A leucine sits in a helix near the end of our target, a bacterial acyl-CoA thioesterase, offering a binder both a greasy side chain and a polar backbone. We approach it with a nanobody. Every structure and outcome here is computed from a model of the complex, and none is measured.

The target: MQNRKLVIQMELPIQAYDIDAMGIVSNLVYVRWFEDLRMEFLNATYSLTEMMKSNITPILMRTEVDYRKPLTIFDKPIGRCWLVESGNSSWEMAFEIKSGDKLYCKGIQKGCFFDLEKKKVTRIPQQLISAIDRLIEP

The starting nanobody: EVQLVESGGGLVQPGGSLRLSCAASGGTFSDEYIGWFRQAPGKEREFVAAIFLSKGTTAYADSVKGRFTISADNSKNTAYLQMNSLKPEDTAVYYCAKRNNGRYTDWGQGTLVTVSS

Numbering runs sequentially along each chain, with no antibody scheme. Our leucine is Leu135, and the site also includes the target's tail through Pro138, helical Glu40 and Ala44, and a strand from Leu6 to Gln9. Each round makes substitutions in the template, the best binder so far.

## Round 1

Would threonine 57 to isoleucine, glycine 102 to arginine and tyrosine 104 to arginine improve the binder? Probably not; it looks worse. In CDR2, Ile57 lies against target Ile8 and Glu40 but cannot make threonine's hydrogen bond to Glu40. In CDR3, tyrosine's bond to the target's Leu135 backbone disappears, and neither arginine finds a lasting partner. Either loss could matter.

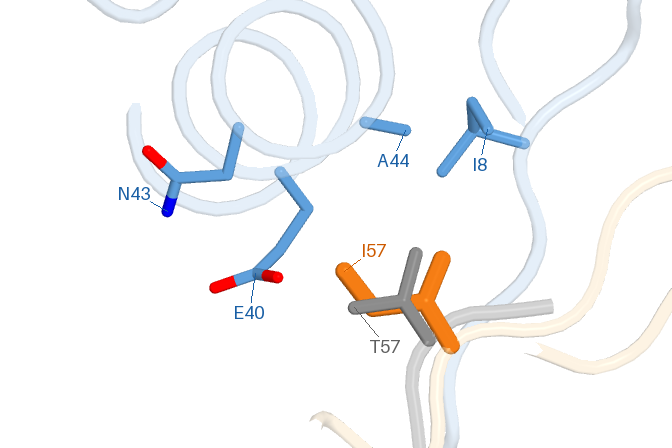
Threonine 57 to isoleucine, with the old side chain gray, the new one orange, and target Ile8, Glu40, Asn43 and Ala44 blue. Each close-up shows one of several predicted models, with close polar atoms joined by dashes; the text counts only contacts that most of the models share.

## Round 2

Is tyrosine 104 to phenylalanine expected to keep, gain or lose binding? It is likely to lose a great deal, and the binder can no longer be placed reliably. Only a hydroxyl is removed, which suggests that its bond to the target's Leu135 backbone is an anchor.

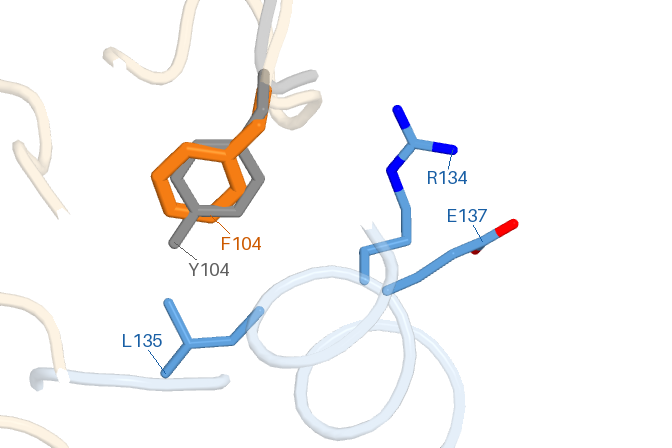
Tyrosine 104 to phenylalanine, overlaid on the template's pose, near target Arg134, Leu135 and Glu137.

## Round 3

Is tyrosine 33 to aspartate enhancing, neutral or detrimental for predicted affinity? Detrimental. This CDR1 tyrosine rests on target Ala44 and Leu135 and hydrogen-bonds to the Ala44 backbone, whereas aspartate only grazes Leu135. Binder Phe52 now meets both residues, but apparently cannot make up for exchanging a broad ring for a short acid.

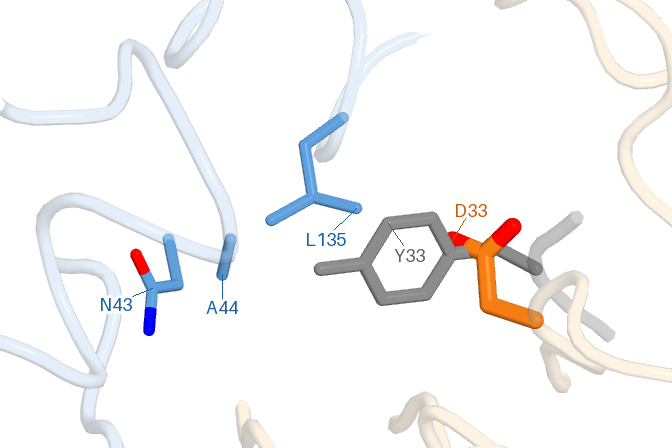
Tyrosine 33 to aspartate, beside target Asn43, Ala44 and Leu135.

## Round 4

Weaker or stronger: the binder with tyrosine 33 to arginine, threonine 57 to isoleucine and tyrosine 104 to glutamate? Far weaker, by prediction. Three hydrogen-bonding side chains change at once and no trustworthy complex emerges, so we cannot divide the blame.

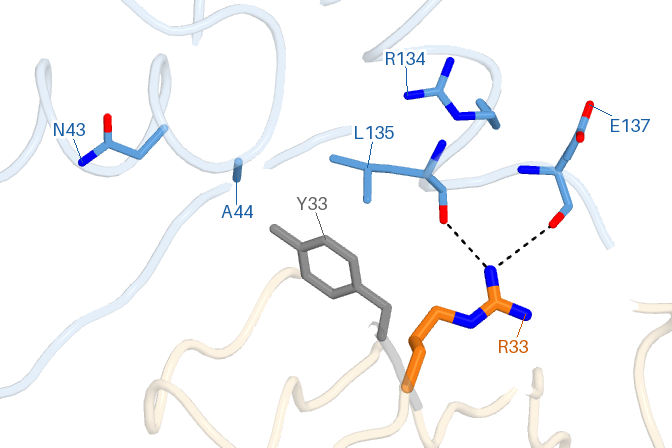
Tyrosine 33 to arginine, with target Ala44, Arg134 and Leu135.

## Round 5

Should we prioritize threonine 58 to glycine? Yes; predicted binding rises. Glycine keeps this CDR2 position's backbone-to-backbone hydrogen bond with target Gln9, while threonine's additional bond goes, as does binder Ala59's contact with target Leu6. The contacts do not explain the gain, though a more flexible backbone may pair more easily with the strand. Gly58 enters the template.

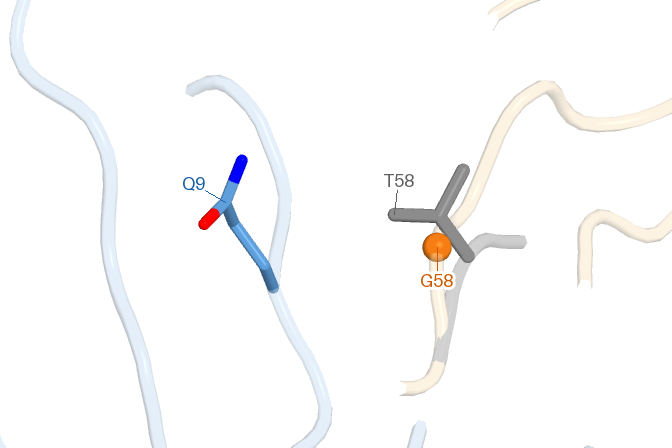
Threonine 58 to glycine, opposite target Gln9.

## Round 6

Would you keep or drop a variant with glycine 58 to alanine, alanine 59 to aspartate and tyrosine 104 to phenylalanine? Drop it; modelled binding suffers badly, leaving no dependable arrangement to inspect. Phe104 is damaging even alone, and Asp59 may add trouble by bringing charge near the target's nonpolar Leu6, Val7 and Ile8.

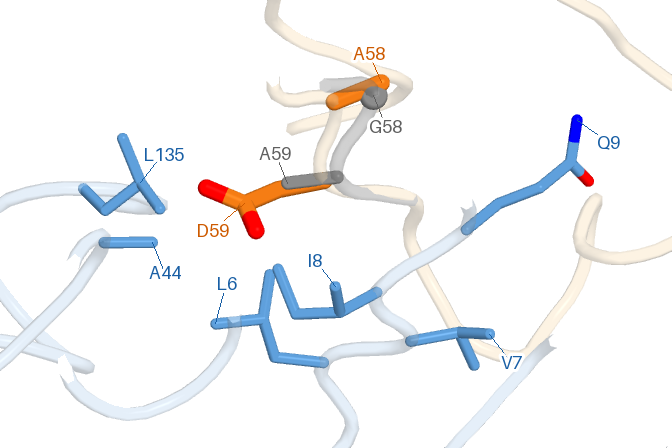
Glycine 58 to alanine and alanine 59 to aspartate, overlaid on the template's pose, along target Leu6 to Gln9.

## Round 7

Would tyrosine 33 to methionine with tyrosine 104 to leucine make a better binder? Probably not; it looks much worse. Met33 holds target Leu135 but leaves Ala44 to binder Phe52. Leu104 cannot bond to the Leu135 backbone, and binder Phe37 loses target Ile136. Hydrophobicity alone seems a poor replacement for these two rings.

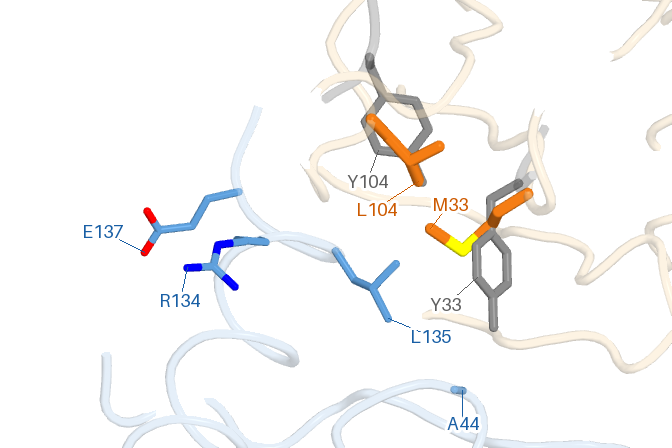
Tyrosine 33 to methionine and tyrosine 104 to leucine, around target Ala44 and Leu135.

## Round 8

What should we expect of binding after tyrosine 33 to aspartate, threonine 57 to methionine and glycine 58 to threonine? A heavy loss is likely. The binder's placement is too uncertain to read contacts, but Asp33 and Thr58 have each fared worse in single comparisons, and methionine lacks the hydroxyl that engages target Glu40.

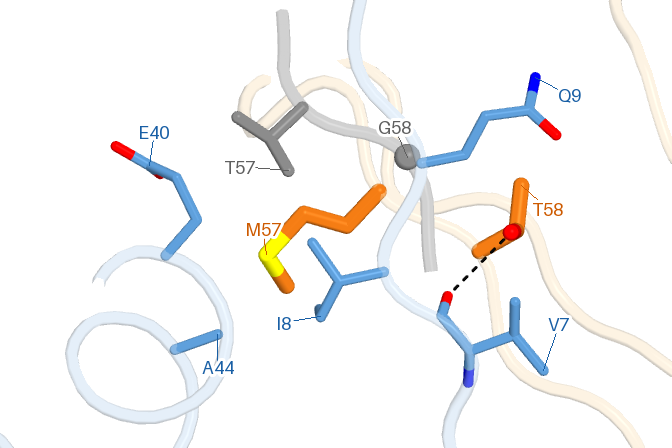
Threonine 57 to methionine and glycine 58 to threonine, near target Ile8, Gln9 and Glu40.

## Round 9

How would you classify alanine 50 to glutamate, threonine 57 to histidine and tyrosine 104 to methionine? Strongly detrimental to predicted affinity. Without a credible complex we can only infer why: Met104 gives up the bond to target Leu135, and Glu50 puts a charge where a small CDR2 alanine brushes that leucine.

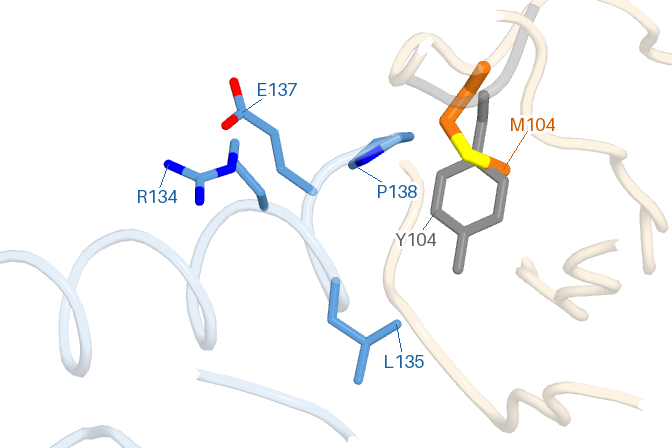
Tyrosine 104 to methionine, overlaid on the template's pose, near target Leu135 and Pro138.

## Round 10

Is the binder weaker or stronger with threonine 57 to isoleucine and alanine 59 to threonine? Much weaker in the model, which finds no convincing fit. Isoleucine forfeits the bond to target Glu40, and branched Thr59 may crowd the target strand, but the two effects are not separated.

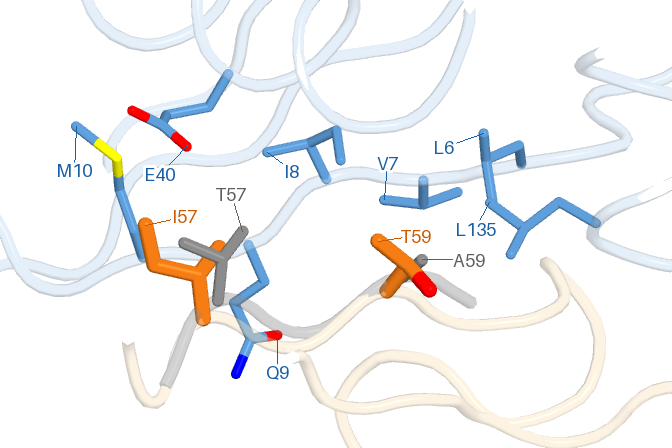
Threonine 57 to isoleucine and alanine 59 to threonine, with target Leu6 to Met10, Glu40 and Leu135.

## Round 11

Do lysine 55 to arginine and asparagine 100 to serine deserve priority? Yes; computed binding improves. In CDR2, Lys55 hardly reaches target Glu40 and Asn43, whereas arginine's broad, charged tip forms a salt bridge with Glu40 and the side chain leans on Asn43. Binder position 100 has no persistent contact before or after, so arginine is the likelier cause, though untested alone. Both join the template.

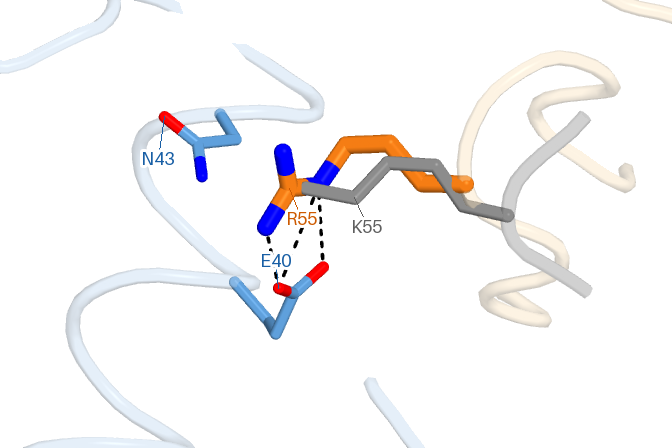
Lysine 55 to arginine, beside target Glu40 and Asn43.

## Round 12

Keep or drop tyrosine 33 to serine, glycine 58 to valine and arginine 99 to glutamine? Drop them; predicted binding falls sharply. Val58 adds packing against target Gln9, and Gln99 removes a positive charge near target Arg134, both seemingly helpful. But little Ser33 surrenders the ring's hold on target Ala44 and Leu135, and losing glycine may cost something too.

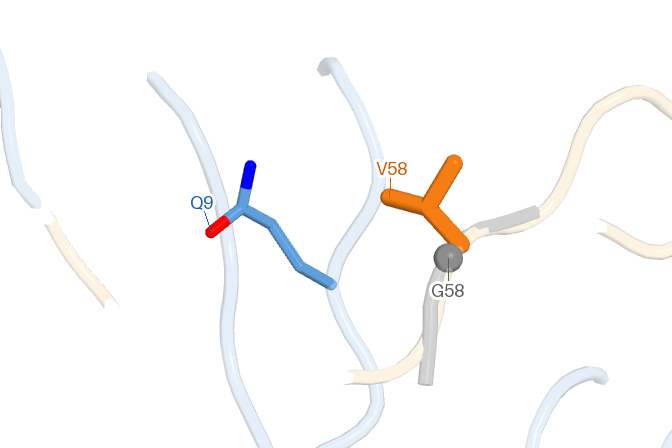
Glycine 58 to valine, opposite target Gln9.

## Round 13

Would threonine 57 to valine alone improve matters? Probably not; it looks worse. Valine has nearly the same shape, with a methyl in place of the hydroxyl. It still touches target Glu40, but the hydrogen bond is gone, and in this template no new contact appears to repay it.

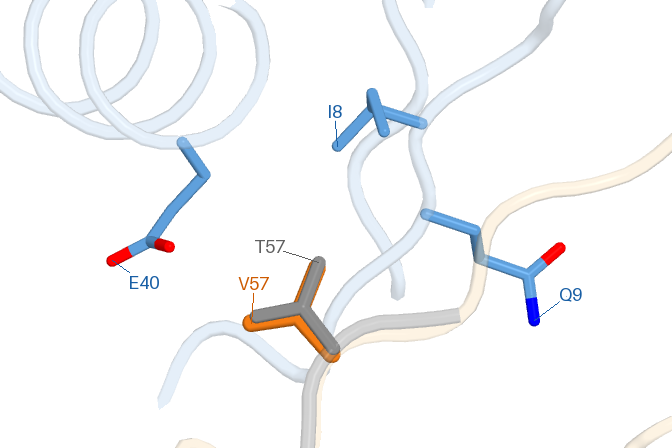
Threonine 57 to valine, near target Ile8, Gln9 and Glu40.

## Round 14

Is binding expected to hold, rise or fall with tyrosine 33 to tryptophan, phenylalanine 52 to asparagine and tyrosine 104 to tryptophan? It is likely to rise. Trp33 covers target Ala44 and Leu135, though without tyrosine's hydrogen bond. Trp104, whose ring NH is a donor, preserves the bond to the Leu135 backbone and also reaches target Pro138. Asn52 gives up only a glancing contact with target Asn43. The larger rings plausibly help, but no substitution is isolated; all three enter the template.

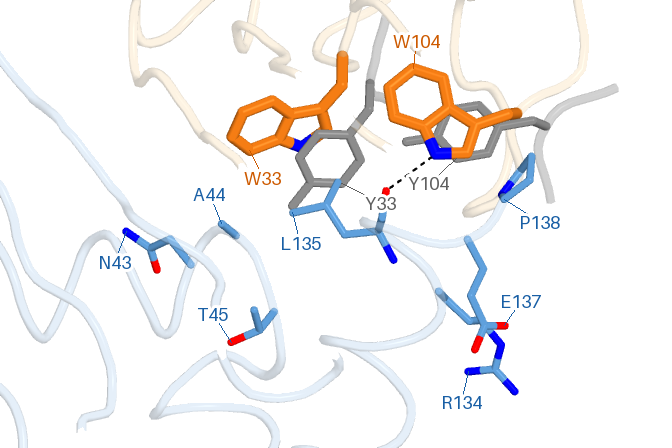
Tyrosines 33 and 104 to tryptophan, with target Ala44, Leu135 and Pro138.

## Round 15

Enhancing, neutral or detrimental: glycine 58 to serine with arginine 99 to alanine? Detrimental to modelled affinity. Ser58 retains the backbone bond to target Gln9. In the current template, however, CDR3's Arg99 bonds to the target's Arg134 backbone and lies against Leu135, and alanine does neither. That loss may explain the decline, although serine could contribute.

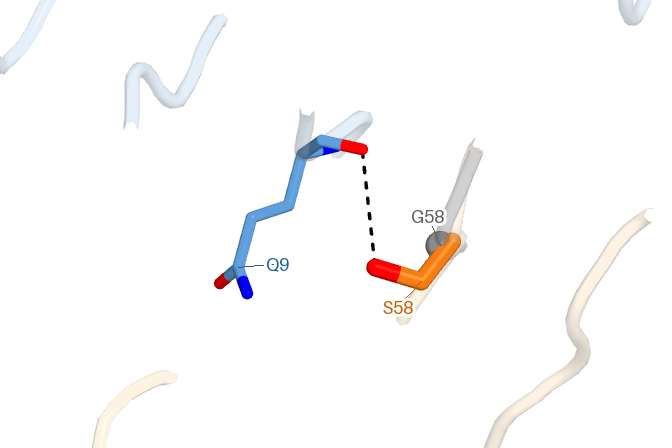
Glycine 58 to serine, opposite target Gln9.

## Round 16

Weaker or stronger: threonine 57 to valine on this newer template? Neither; predicted binding is about the same. The hydrogen bond to target Glu40 goes again, but valine now nestles against target Met10 as well as Ile8 and Glu40, which may compensate. A substitution's effect can depend on its surroundings. The template keeps threonine.

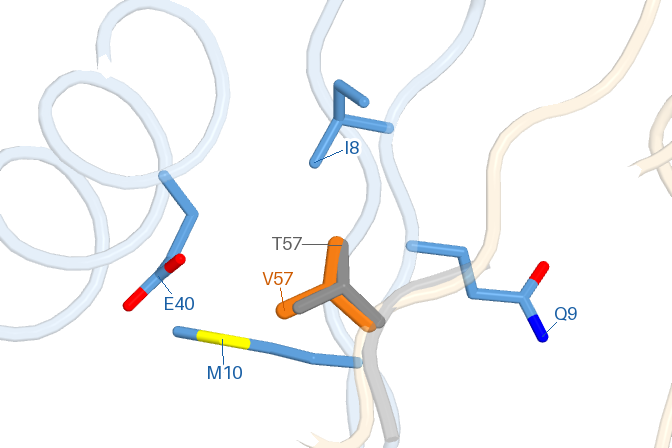
Threonine 57 to valine, among target Ile8, Gln9, Met10 and Glu40.

## Round 17

Should we put threonine 57 to leucine with arginine 99 to serine high on our list? No; expected binding falls. Leu57 touches target Ile8 and Glu40 without hydrogen bonding, and Ser99 loses arginine's grip on target Arg134 and Leu135. Shortening residue 99 again accompanies a decline, though again alongside another change.

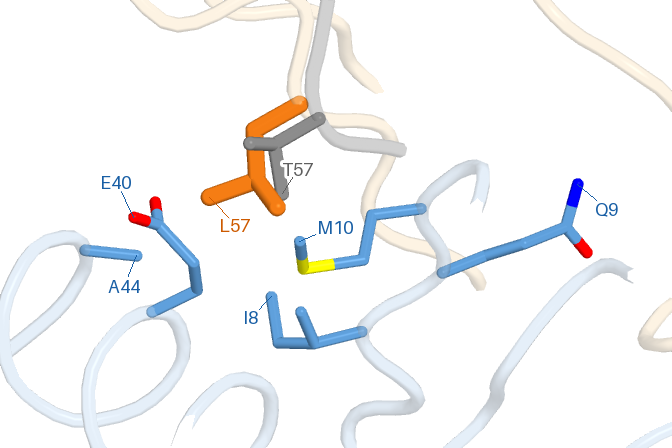
Threonine 57 to leucine, near target Ile8, Met10 and Glu40.

## Round 18

Would you keep threonine 57 to histidine or drop it? Drop it; predicted binding suffers greatly. Histidine still hydrogen-bonds to target Glu40, and trades contact with target Ile8 for Met10. The contacts hardly explain so large a fall; perhaps the ring is too bulky beside the paired strands.

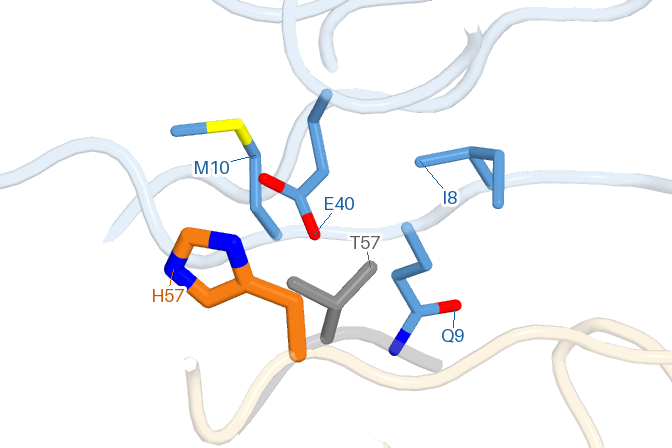
Threonine 57 to histidine, among target Ile8, Gln9, Met10 and Glu40.

## What does this target want?

The best design is the template from round 14, predicted to bind far better than the start, with a confidently modelled interface. It carries Trp33, Asn52, Arg55, Gly58, Ser100 and Trp104.

Its sequence: EVQLVESGGGLVQPGGSLRLSCAASGGTFSDEWIGWFRQAPGKEREFVAAINLSRGTGAYADSVKGRFTISADNSKNTAYLQMNSLKPEDTAVYYCAKRSNGRWTDWGQGTLVTVSS

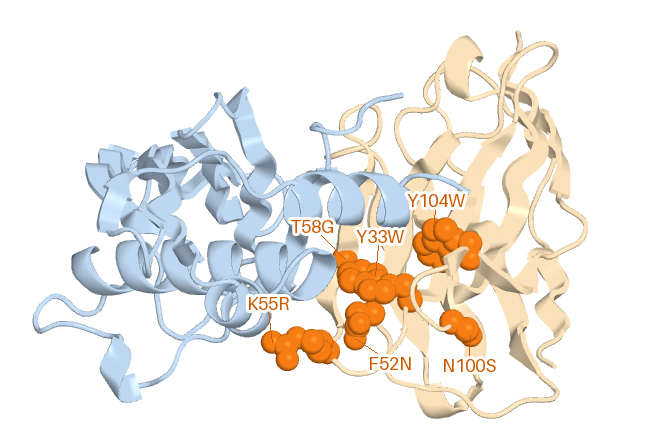
The final complex, with the target pale blue, the binder pale orange and side chains that differ from the start as orange spheres.

The predictions favor surrounding target Leu135. That means a large aromatic at binder position 33, spanning to target Ala44, and an aromatic hydrogen-bond donor at 104 for the leucine's backbone, probably supported by binder Arg99. The nanobody's framework residues Phe37, Arg45, Phe47 and Trp107 cradle the target's end, from Ile136 to Pro138, though no round tests them.

Along the target strand, the backbones of binder Gly58 and Tyr60 pair with Gln9 and Val7, and glycine is the favored residue at 58. Facing target Glu40, the models prefer arginine at 55 and a small branched residue at 57, most dependably threonine. They disfavor small or charged residues at 33, loss of the ring or its donor at 104, and bulk at 57, and they offer no support for enlarging the binder's alanines at 50 and 59.